Designing a nanobody against the copper resistance protein CopC

The target is the copper resistance protein CopC from a gammaproteobacterium, or possibly one domain of it. The site spans several beta strands and nearby loops, where charged and hydrophobic side chains lie close together. All structures and outcomes here are computed, so each change in binding is a prediction and not a measurement.

Target sequence: MKSKSFLRFPAVLATLIVSLAAYAHTPLKTSSPAADSTVAQASAIEVEFNGPVRLVRLQVMQGEVEIPTEFSMNPEPVAAYRIDAPDIPAGKITVEWAAIGADGHTLTDTFSFTVDPNAAATAGN

Starting nanobody: QVQLVESGGGLVQVGGSLRLSCVVSGSAFGSNDIGWYRQAPGKRREMVADIFPGDITIYAGSVKGRFTISRDNAKKTSYLQMNNVKPEDTGVYYCRLIQRRSYWGQGTQVTVSS

Co-folded model of the target and the binder:
Amino acid sequence: MKSKSFLRFPAVLATLIVSLAAYAHTPLKTSSPAADSTVAQASAIEVEFNGPVRLVRLQVMQGEVEIPTEFSMNPEPVAAYRIDAPDIPAGKITVEWAAIGADGHTLTDTFSFTVDPNAAATAGN
Amino acid sequence: QVQLVESGGGLVQVGGSLRLSCVVSGSAFGSNDIGWYRQAPGKRREMVADIFPGDITIYAGSVKGRFTISRDNAKKTSYLQMNNVKPEDTGVYYCRLIQRRSYWGQGTQVTVSS
């Protein structure tokens, strides 16, 4: 009498494992100038995050030289920052930033762009 | 004119503690960011900890909860207290000050042994 072994088991096992949110390593939503872009000039750095953060560093560097900015810490978390930097020179510019997210985690990264005054000269005719 | 001198490196057993010091001369010190970076053989130099004006601190995820950065403005000195060290903490530790440019110390070796 072996006729009862098949009854209890609908042989359905659908295991759906969606692993992973691999976070891309772009914790910024956007920046201006954009990362890896070339612009004719820059006089401000804008950064936007996916949510409110407390920005604690924004430093503009050319090599080891710090370019002055008007950055100051804001005690209130916001999602977007504009920092005036009127003296950004031509060449490769690196922005170093750090922020504290709402969950208390530190976010830190760098991005670079190039200032080339001749970029606009080729766009005309 | 700005000089940074690290000290306090050496050999430390896994799970042990070590305190690094960075003495700064030629700078106002307390109005600047000062940080600790490290470089393991064959790897890029990485941020370990930074302290900002107002004594706001940040840490790399790999050291948060184990390392503490602090400073003494009267002595123009930053400290990195390294607790519960791991083999991956081995490397040369540098302090960095940004005042119109980056200034780096010469580094101090930390070696974690089992």
């Amino acid at each position: 009498m072996k006729s009862k072994s098949f009854l209890r088991f609908p042989a359905v096992l659908a295991t759906l494992i969606v692993s992973l949110a691999a976070y891309a390593h772009t914790p910024l939503k956007t920046s201006s100038p954009a990362a890896d872009s070339t612009v004719a000039q820059a006089s401000a750095i804008e950064v936007e995050f996916n949510g409110p953060v407390r920005l604690v560093r924004l430093q503009v560097m050319q090599g080891e030289v710090e370019i002055p900015t008007e950055f100051s810490m804001n005690p209130e978390p916001v999602a977007a920052y504009r920092i005036d930097a009127p003296d950004i020179p031509a060449g490769k510019i690196t922005v170093e930033w750090a922020a504290i997210g709402a969950d208390g985690h530190t976010l830190t990264d760098t991005f670079s762009f190039t200032v080339d005054p001749n970029a606009a000269a080729t766009a005309g005719n | 004119q700005v000089q940074l001198v690290e000290s306090g490196g050496g050999l430390v057993q896994v799970g042990g503690s070590l305190r690094l010091s960075c003495v700064v001369s030629g700078s106002a010190f307390g109005s600047n960011d000062i940080g600790w970076y490290r470089q393991a053989p064959g790897k890029r130099r990485e941020m370990v900890a930074d302290i900002f004006p107002g004594d706001i601190t940040i840490y790399a995820g790999s050291v948060k909860g184990r390392f503490t950065i602090s400073r003494d403005n009267a002595k123009k000195t930053s400290y990195l207290q390294m607790n519960n060290v791991k083999p991956e903490d081995t490397g040369v530790y540098y302090c960095r000050l940004i005042q119109r440019r980056s200034y780096w110390g010469q580094g101090t070796q930390v070696t974690v042994s089992s």

Numbering is sequential along each chain, without an antibody scheme, and residues are the nanobody's unless marked as the target's. CDR1, CDR2 and CDR3 are its variable loops. Each variant is made from and compared with the parent, the best design so far.

What do Pro53Phe and Ile56Asp do in CDR2? The predicted effect is strongly negative. Pro53 has no stable contact, while Ile56 rests against target Met73. The variant cannot be placed reliably, so its contacts are unknown, but a charged aspartate probably suits that hydrophobic neighbor poorly.

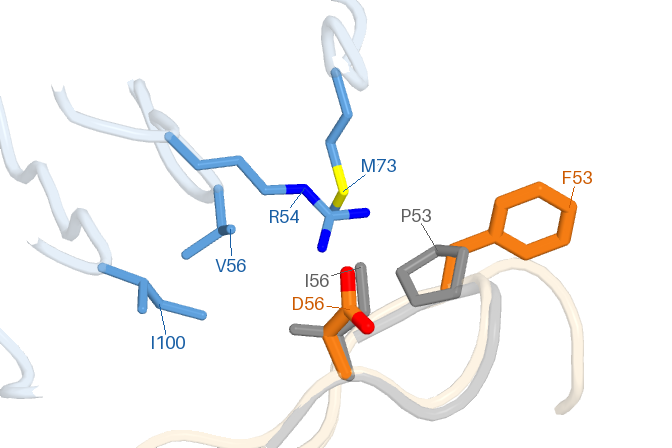
Pro53Phe and Ile56Asp on the parent's pose, with old side chains gray, new ones orange, and target residues, including Val56 and Met73, blue. Only one of the repeated predictions is pictured each time, with dashes for its possible hydrogen bonds; only those that persist from model to model count as bonds in the text.

How does Ile58Thr fare with Arg101Ser? The variant is predicted to bind much more weakly and has no dependable pose. In the parent, Ile58 in CDR2 packs against target Thr106, and Arg101 in CDR3 grazes target residues 64 to 66. Smaller, polar replacements may give up that packing.

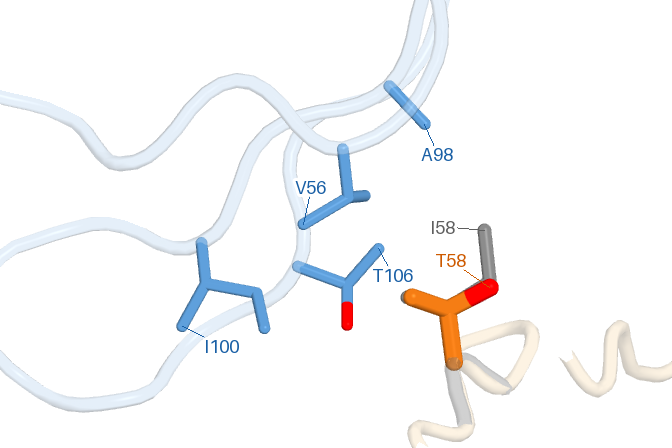
Ile58Thr on the parent's pose, near target Ile100 and Thr106.

What if CDR3 takes Arg96Phe and Ser102Thr? The modelled interaction gets far weaker, with no trustworthy placement. Arg96 forms a salt bridge with target Glu96, despite lying near the like-charged target Arg57, and phenylalanine cannot replace that bridge. Threonine's extra methyl might also disturb the hydrogen bonds from Ser102 to target Glu64.

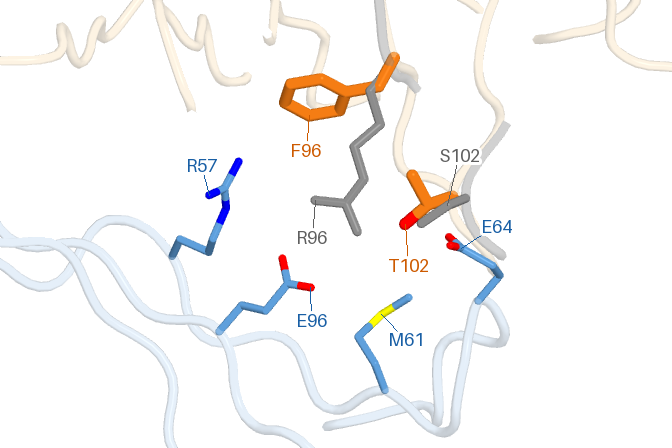
Arg96Phe and Ser102Thr on the parent's pose, near target Arg57, Glu64 and Glu96.

What comes of Ile58Val and Arg96Lys? The pair is far inferior by the score, and its pose is uncertain. Valine offers target Thr106 less surface, while lysine keeps the charge but may meet target Glu96 less well than arginine's broad tip does. Either could be responsible.

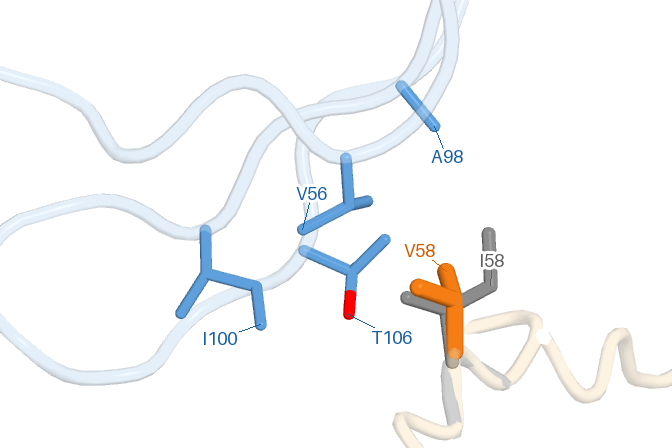
Ile58Val on the parent's pose, near target Ala98 and Thr106.

And Arg96Lys with Asp33Tyr? Predicted binding is again much weaker, with no reliable geometry. Asp33 in CDR1 hydrogen-bonds to target Gln59, and a bulky ring may not fit there. Lysine's recurrence casts suspicion on it without isolating its effect.

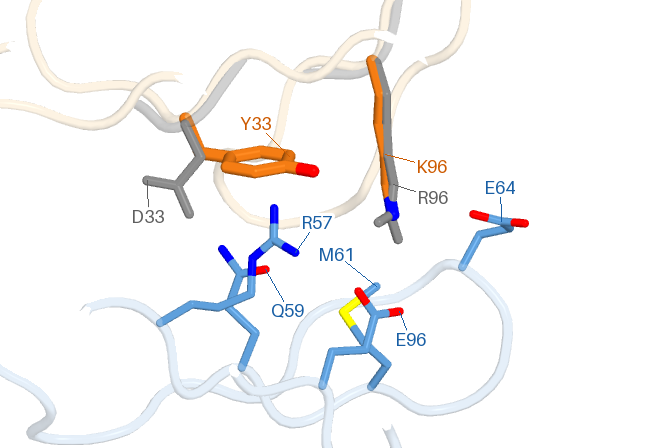
Asp33Tyr and Arg96Lys on the parent's pose, near target Arg57, Gln59 and Glu96.

How do Asp50Tyr and Ile98Lys affect the design? Their predicted effect is sharply negative, and no convincing complex emerges. Asp50 in CDR2 makes a salt bridge with target Arg57, while Ile98 in CDR3 lies against target Gln59 and Glu66. Removing an acid and adding a base plausibly makes this region less welcoming to that arginine.

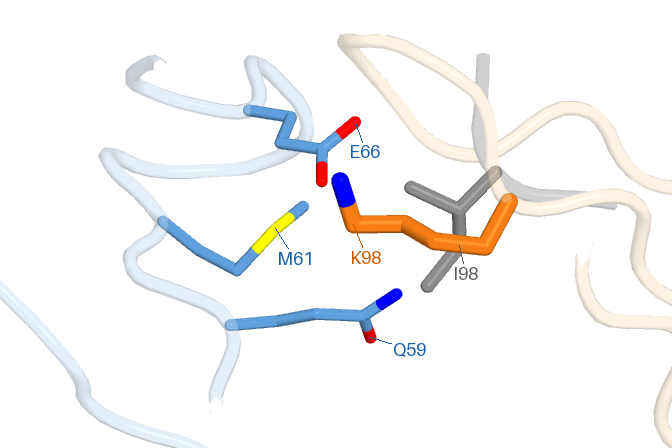
Ile98Lys on the parent's pose, near target Gln59 and Glu66.

What happens with Phe52Tyr and Gln99Arg? The modelled interaction gets weaker, and the new contacts are uncertain. Phe52 in CDR2 covers target Val56, Arg57 and Met73, whereas Gln99 only brushes target Glu66. An added hydroxyl may be awkward on the largely hydrophobic patch under the ring.

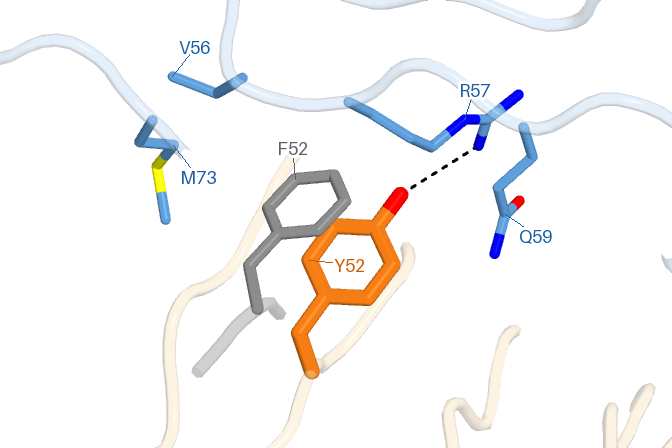
Phe52Tyr beside target Val56, Arg57 and Met73.

What about Phe52Ile with Ile58Asn? This variant is far inferior by the score and lacks a credible pose. Two packing residues change together. Isoleucine, branched close to the backbone, may fit poorly against target Val56, and asparagine removes hydrophobic surface facing target Thr106.

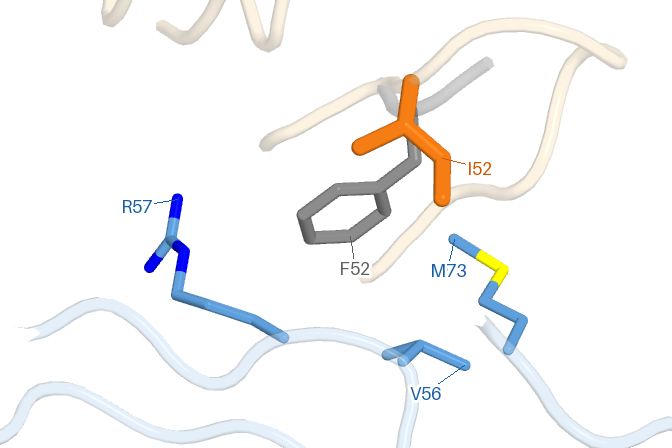
Phe52Ile on the parent's pose, near target Val56, Arg57 and Met73.

Where do Ile56Leu and Arg100Gly lead? The variant is predicted to bind more tightly and becomes the parent. Leu56 keeps target Met73 and also reaches target Val56. Gly100 preserves the hydrogen bonds to target Glu66, which use the nanobody's backbone and need no arginine side chain. Framework Tyr37 gains a hydrogen bond to target Arg57. Broader packing may help, though the substitutions cannot be credited separately.

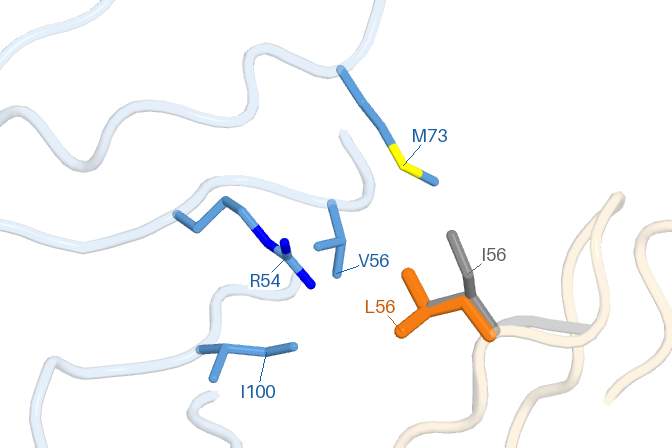
Ile56Leu near target Val56 and Met73, with the old binder laid onto the new pose.

What follows from Asp55Gly and Ile98Phe? The modelled interaction gets much weaker, leaving the placement unresolved. Asp55 has no lasting contact, but glycine could loosen CDR2. Ile98 sits against target Glu66, where a phenyl ring may be too large.

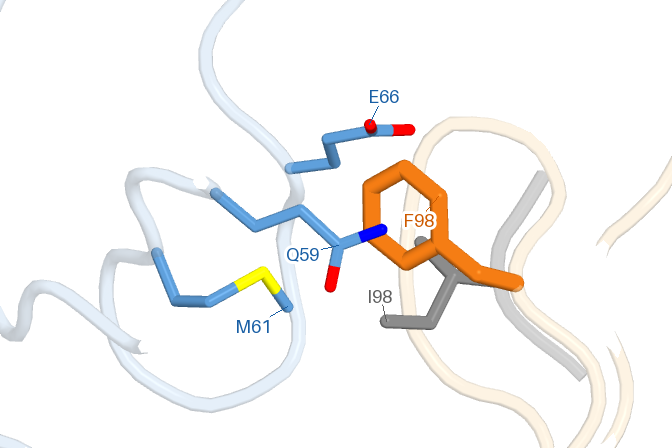
Ile98Phe on the parent's pose, near target Gln59 and Glu66.

How does Asp50Trp combine with Gly100Arg? The predicted effect is strongly negative, with no dependable pose. Arginine at 100 already supports the backbone bonds to target Glu66 in the starting design. The likelier cause is therefore tryptophan, which adds bulk and cannot form a salt bridge with target Arg57.

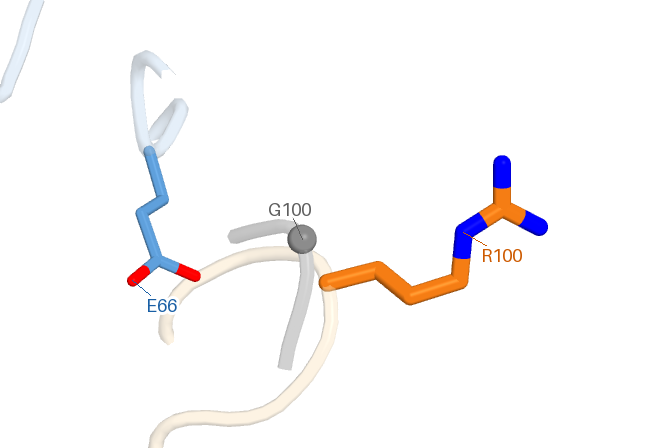
Gly100Arg on the parent's pose, beside target Glu66.

What do Gly30Ser and Phe52Leu bring? The variant is superior by the score, and both substitutions carry forward. Position 30 in CDR1 has no steady contact before or after. Leu52 retains target Val56 and Arg57 but leaves target Met73, while Asp33 gains a salt bridge with target Arg57. The smaller leucine may let those charges approach, although serine could contribute indirectly.

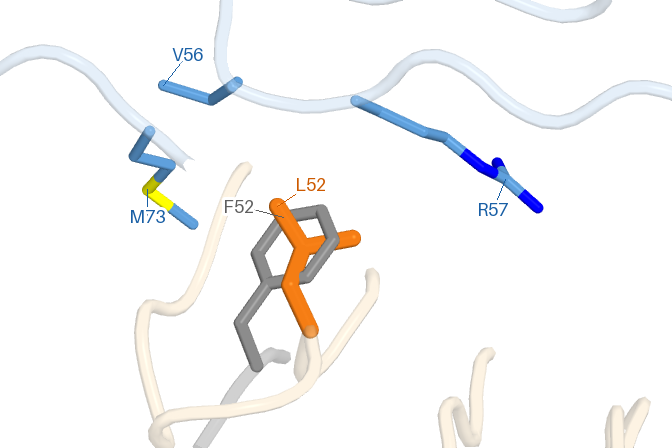
Phe52Leu beside target Val56, Arg57 and Met73.

How do Ile98Val and Arg101Lys compare with this parent? Predicted binding is much weaker. Val98 still meets target Glu66, but Lys101 only skims the loop where Arg101 packs against target Glu64. Framework Lys64 also loses its hydrogen bond to the backbone of target Gly104. These modest changes do not fully explain so large a drop.

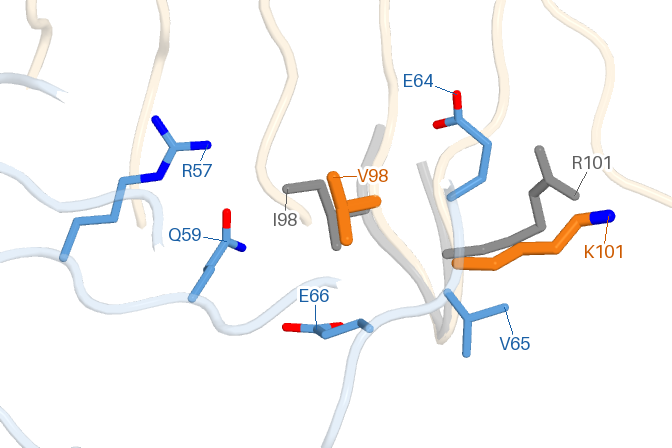
Ile98Val and Arg101Lys beside target Glu64, Val65 and Glu66.

What is the effect of Tyr59Ile and Ser102Leu? The modelled interaction gets weaker. Position 59 remains in glancing contact with target Thr106. Leu102 keeps the packing and backbone bond with target Glu64 and adds target Met61, but its side chain cannot hydrogen-bond as serine's does. That loss may outweigh the extra packing.

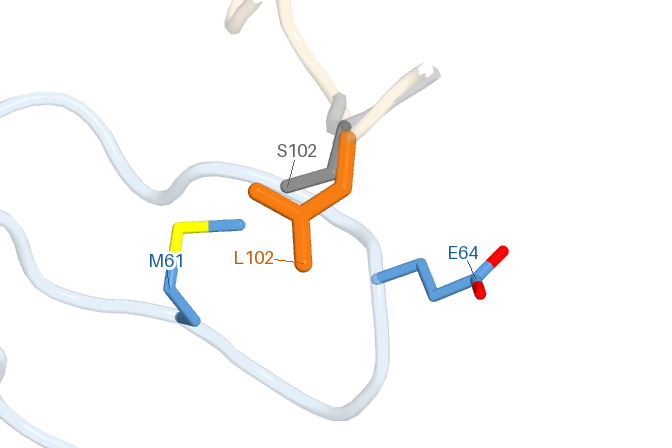
Ser102Leu beside target Met61 and Glu64.

What if Leu56Ile accompanies Arg96Glu? The result is far inferior by the score and cannot be positioned reliably. Leu56, which touches target Val56, reverts to a residue tolerated earlier. The charge reversal seems more costly: glutamate might attract target Arg57, but would repel target Glu96.

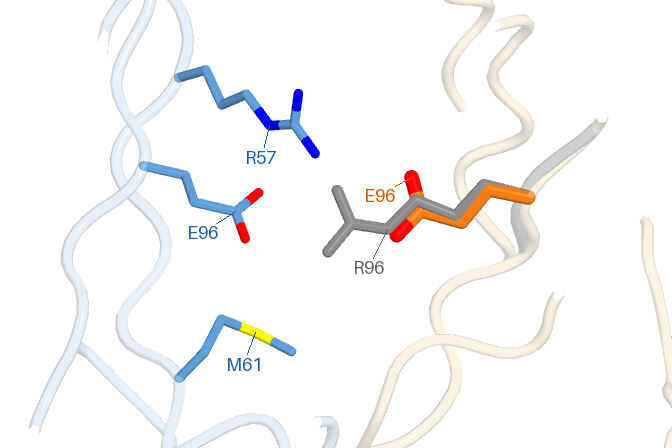
Arg96Glu on the parent's pose, near target Arg57 and Glu96.

How do Leu52Tyr and Arg101Val fare? Their predicted effect is strongly negative, and the pose is uncertain. Tyrosine may crowd the space Leu52 fills against target Val56 and Arg57, while valine may be too short to replace Arg101 against target Glu64.

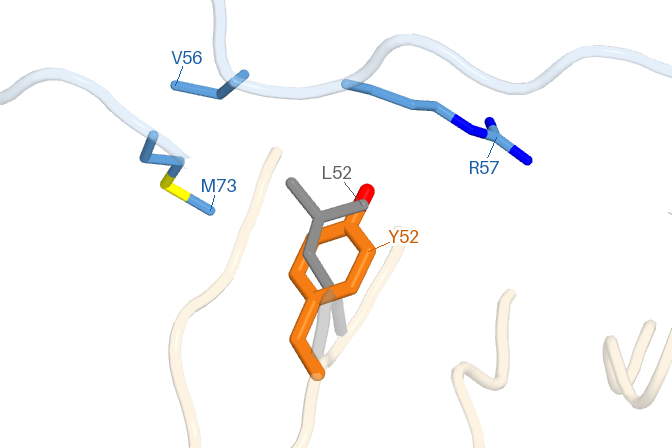
Leu52Tyr on the parent's pose, near target Val56, Arg57 and Met73.

What results from Asp50Ala and Arg96Tyr? The nanobody is predicted to bind far more weakly, in a different pose. Ala50 now touches target Met73, and Tyr96 lies against target Arg57. Their former salt bridges to target Arg57 and Glu96 are gone, suggesting that these charge pairs help orient the nanobody.

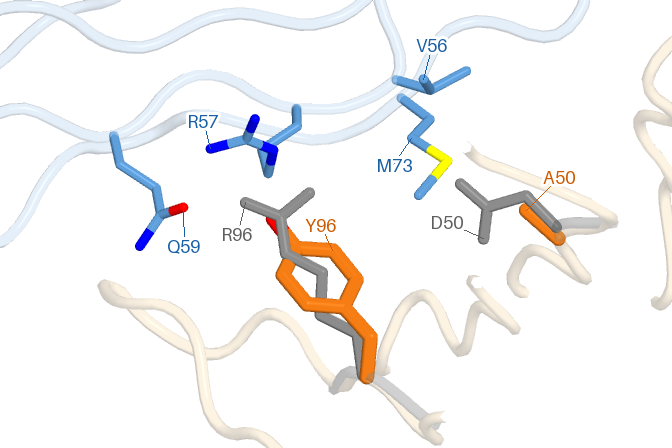
Asp50Ala and Arg96Tyr near target Arg57 and Met73, with the old binder laid onto the new pose.

What happens with Thr57Ile and Ser102Tyr? The modelled interaction gets stronger, making this the parent. Neither residue at 57 has a stable contact. Tyr102 packs against target Met61 and Glu64 and keeps the backbone bond, as leucine does, but also hydrogen-bonds to target Glu96. Elsewhere, Tyr37 gains a hydrogen bond to target Glu96 and Ile98 meets target Gln59, while Asp33 loses its bond to that glutamine and Leu52 leaves target Arg57. Combining packing with a polar tip may explain the gain, though tyrosine is not tested alone.

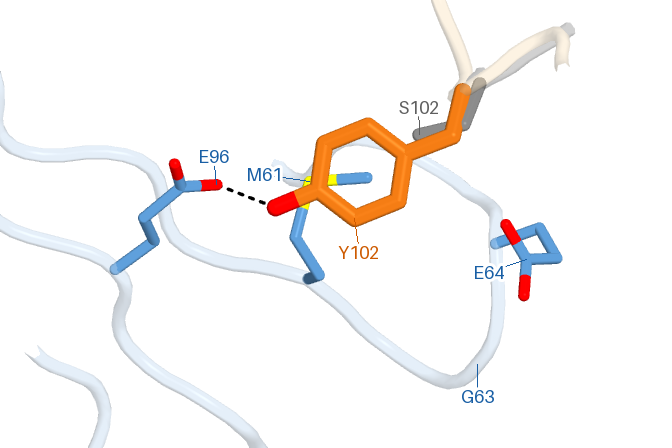
Ser102Tyr beside target Met61, Glu64 and Glu96.

And Leu52Tyr with Ile58Tyr? The variant is far inferior by the score, with no trustworthy placement. Leu52 now rests on target Val56 and Met73, and Ile58 on target Thr106. Large rings may overfill these spaces.

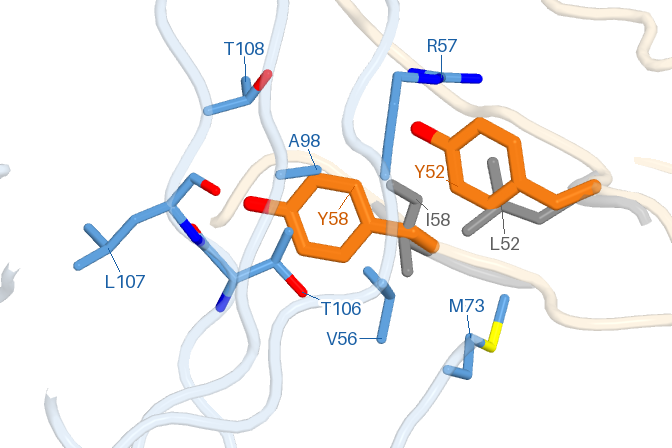
Leu52Tyr and Ile58Tyr on the parent's pose, near target Val56, Met73 and Thr106.

The best design overall carries Gly30Ser, Phe52Leu, Ile56Leu, Thr57Ile, Arg100Gly and Ser102Tyr. It is predicted to bind far more tightly than the start, with a confidently modelled interface.

Final nanobody: QVQLVESGGGLVQVGGSLRLSCVVSGSAFSSNDIGWYRQAPGKRREMVADILPGDLIIYAGSVKGRFTISRDNAKKTSYLQMNNVKPEDTGVYYCRLIQGRYYWGQGTQVTVSS

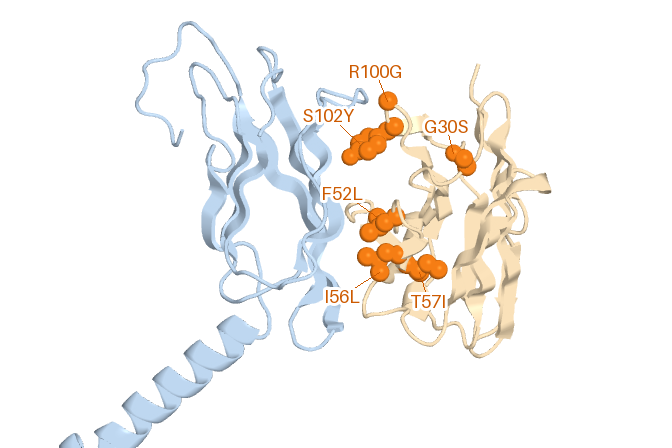
The final complex, with the target pale blue, the nanobody pale orange and the substituted side chains as orange spheres.

Against this target, the predictions favor matched charges: aspartates at 33 and 50 facing target Arg57, and arginine at 96 facing target Glu96. Beside them, they favor medium-sized hydrophobic side chains, with leucines at 52 and 56 on target Val56 and Met73, and isoleucine at 58 on target Thr106.

In CDR3, the favored arrangement has Ile98 against target Gln59, Arg101 against target Glu64, and backbone hydrogen bonds from positions 100 and 102 to target Glu66 and Glu64. Glycine suffices at 100, while tyrosine at 102 both packs and hydrogen-bonds. Framework Tyr37, Arg44, Met47 and Trp104 add contacts with target Glu96, Asp109, Thr108 and Glu64, respectively.

The predictions disfavor replacing Asp50, Ile58, Arg96 or Ile98, the last three even conservatively, and placing tyrosine at 52. Because every variant pairs two substitutions, these preferences are inferences from recurring patterns.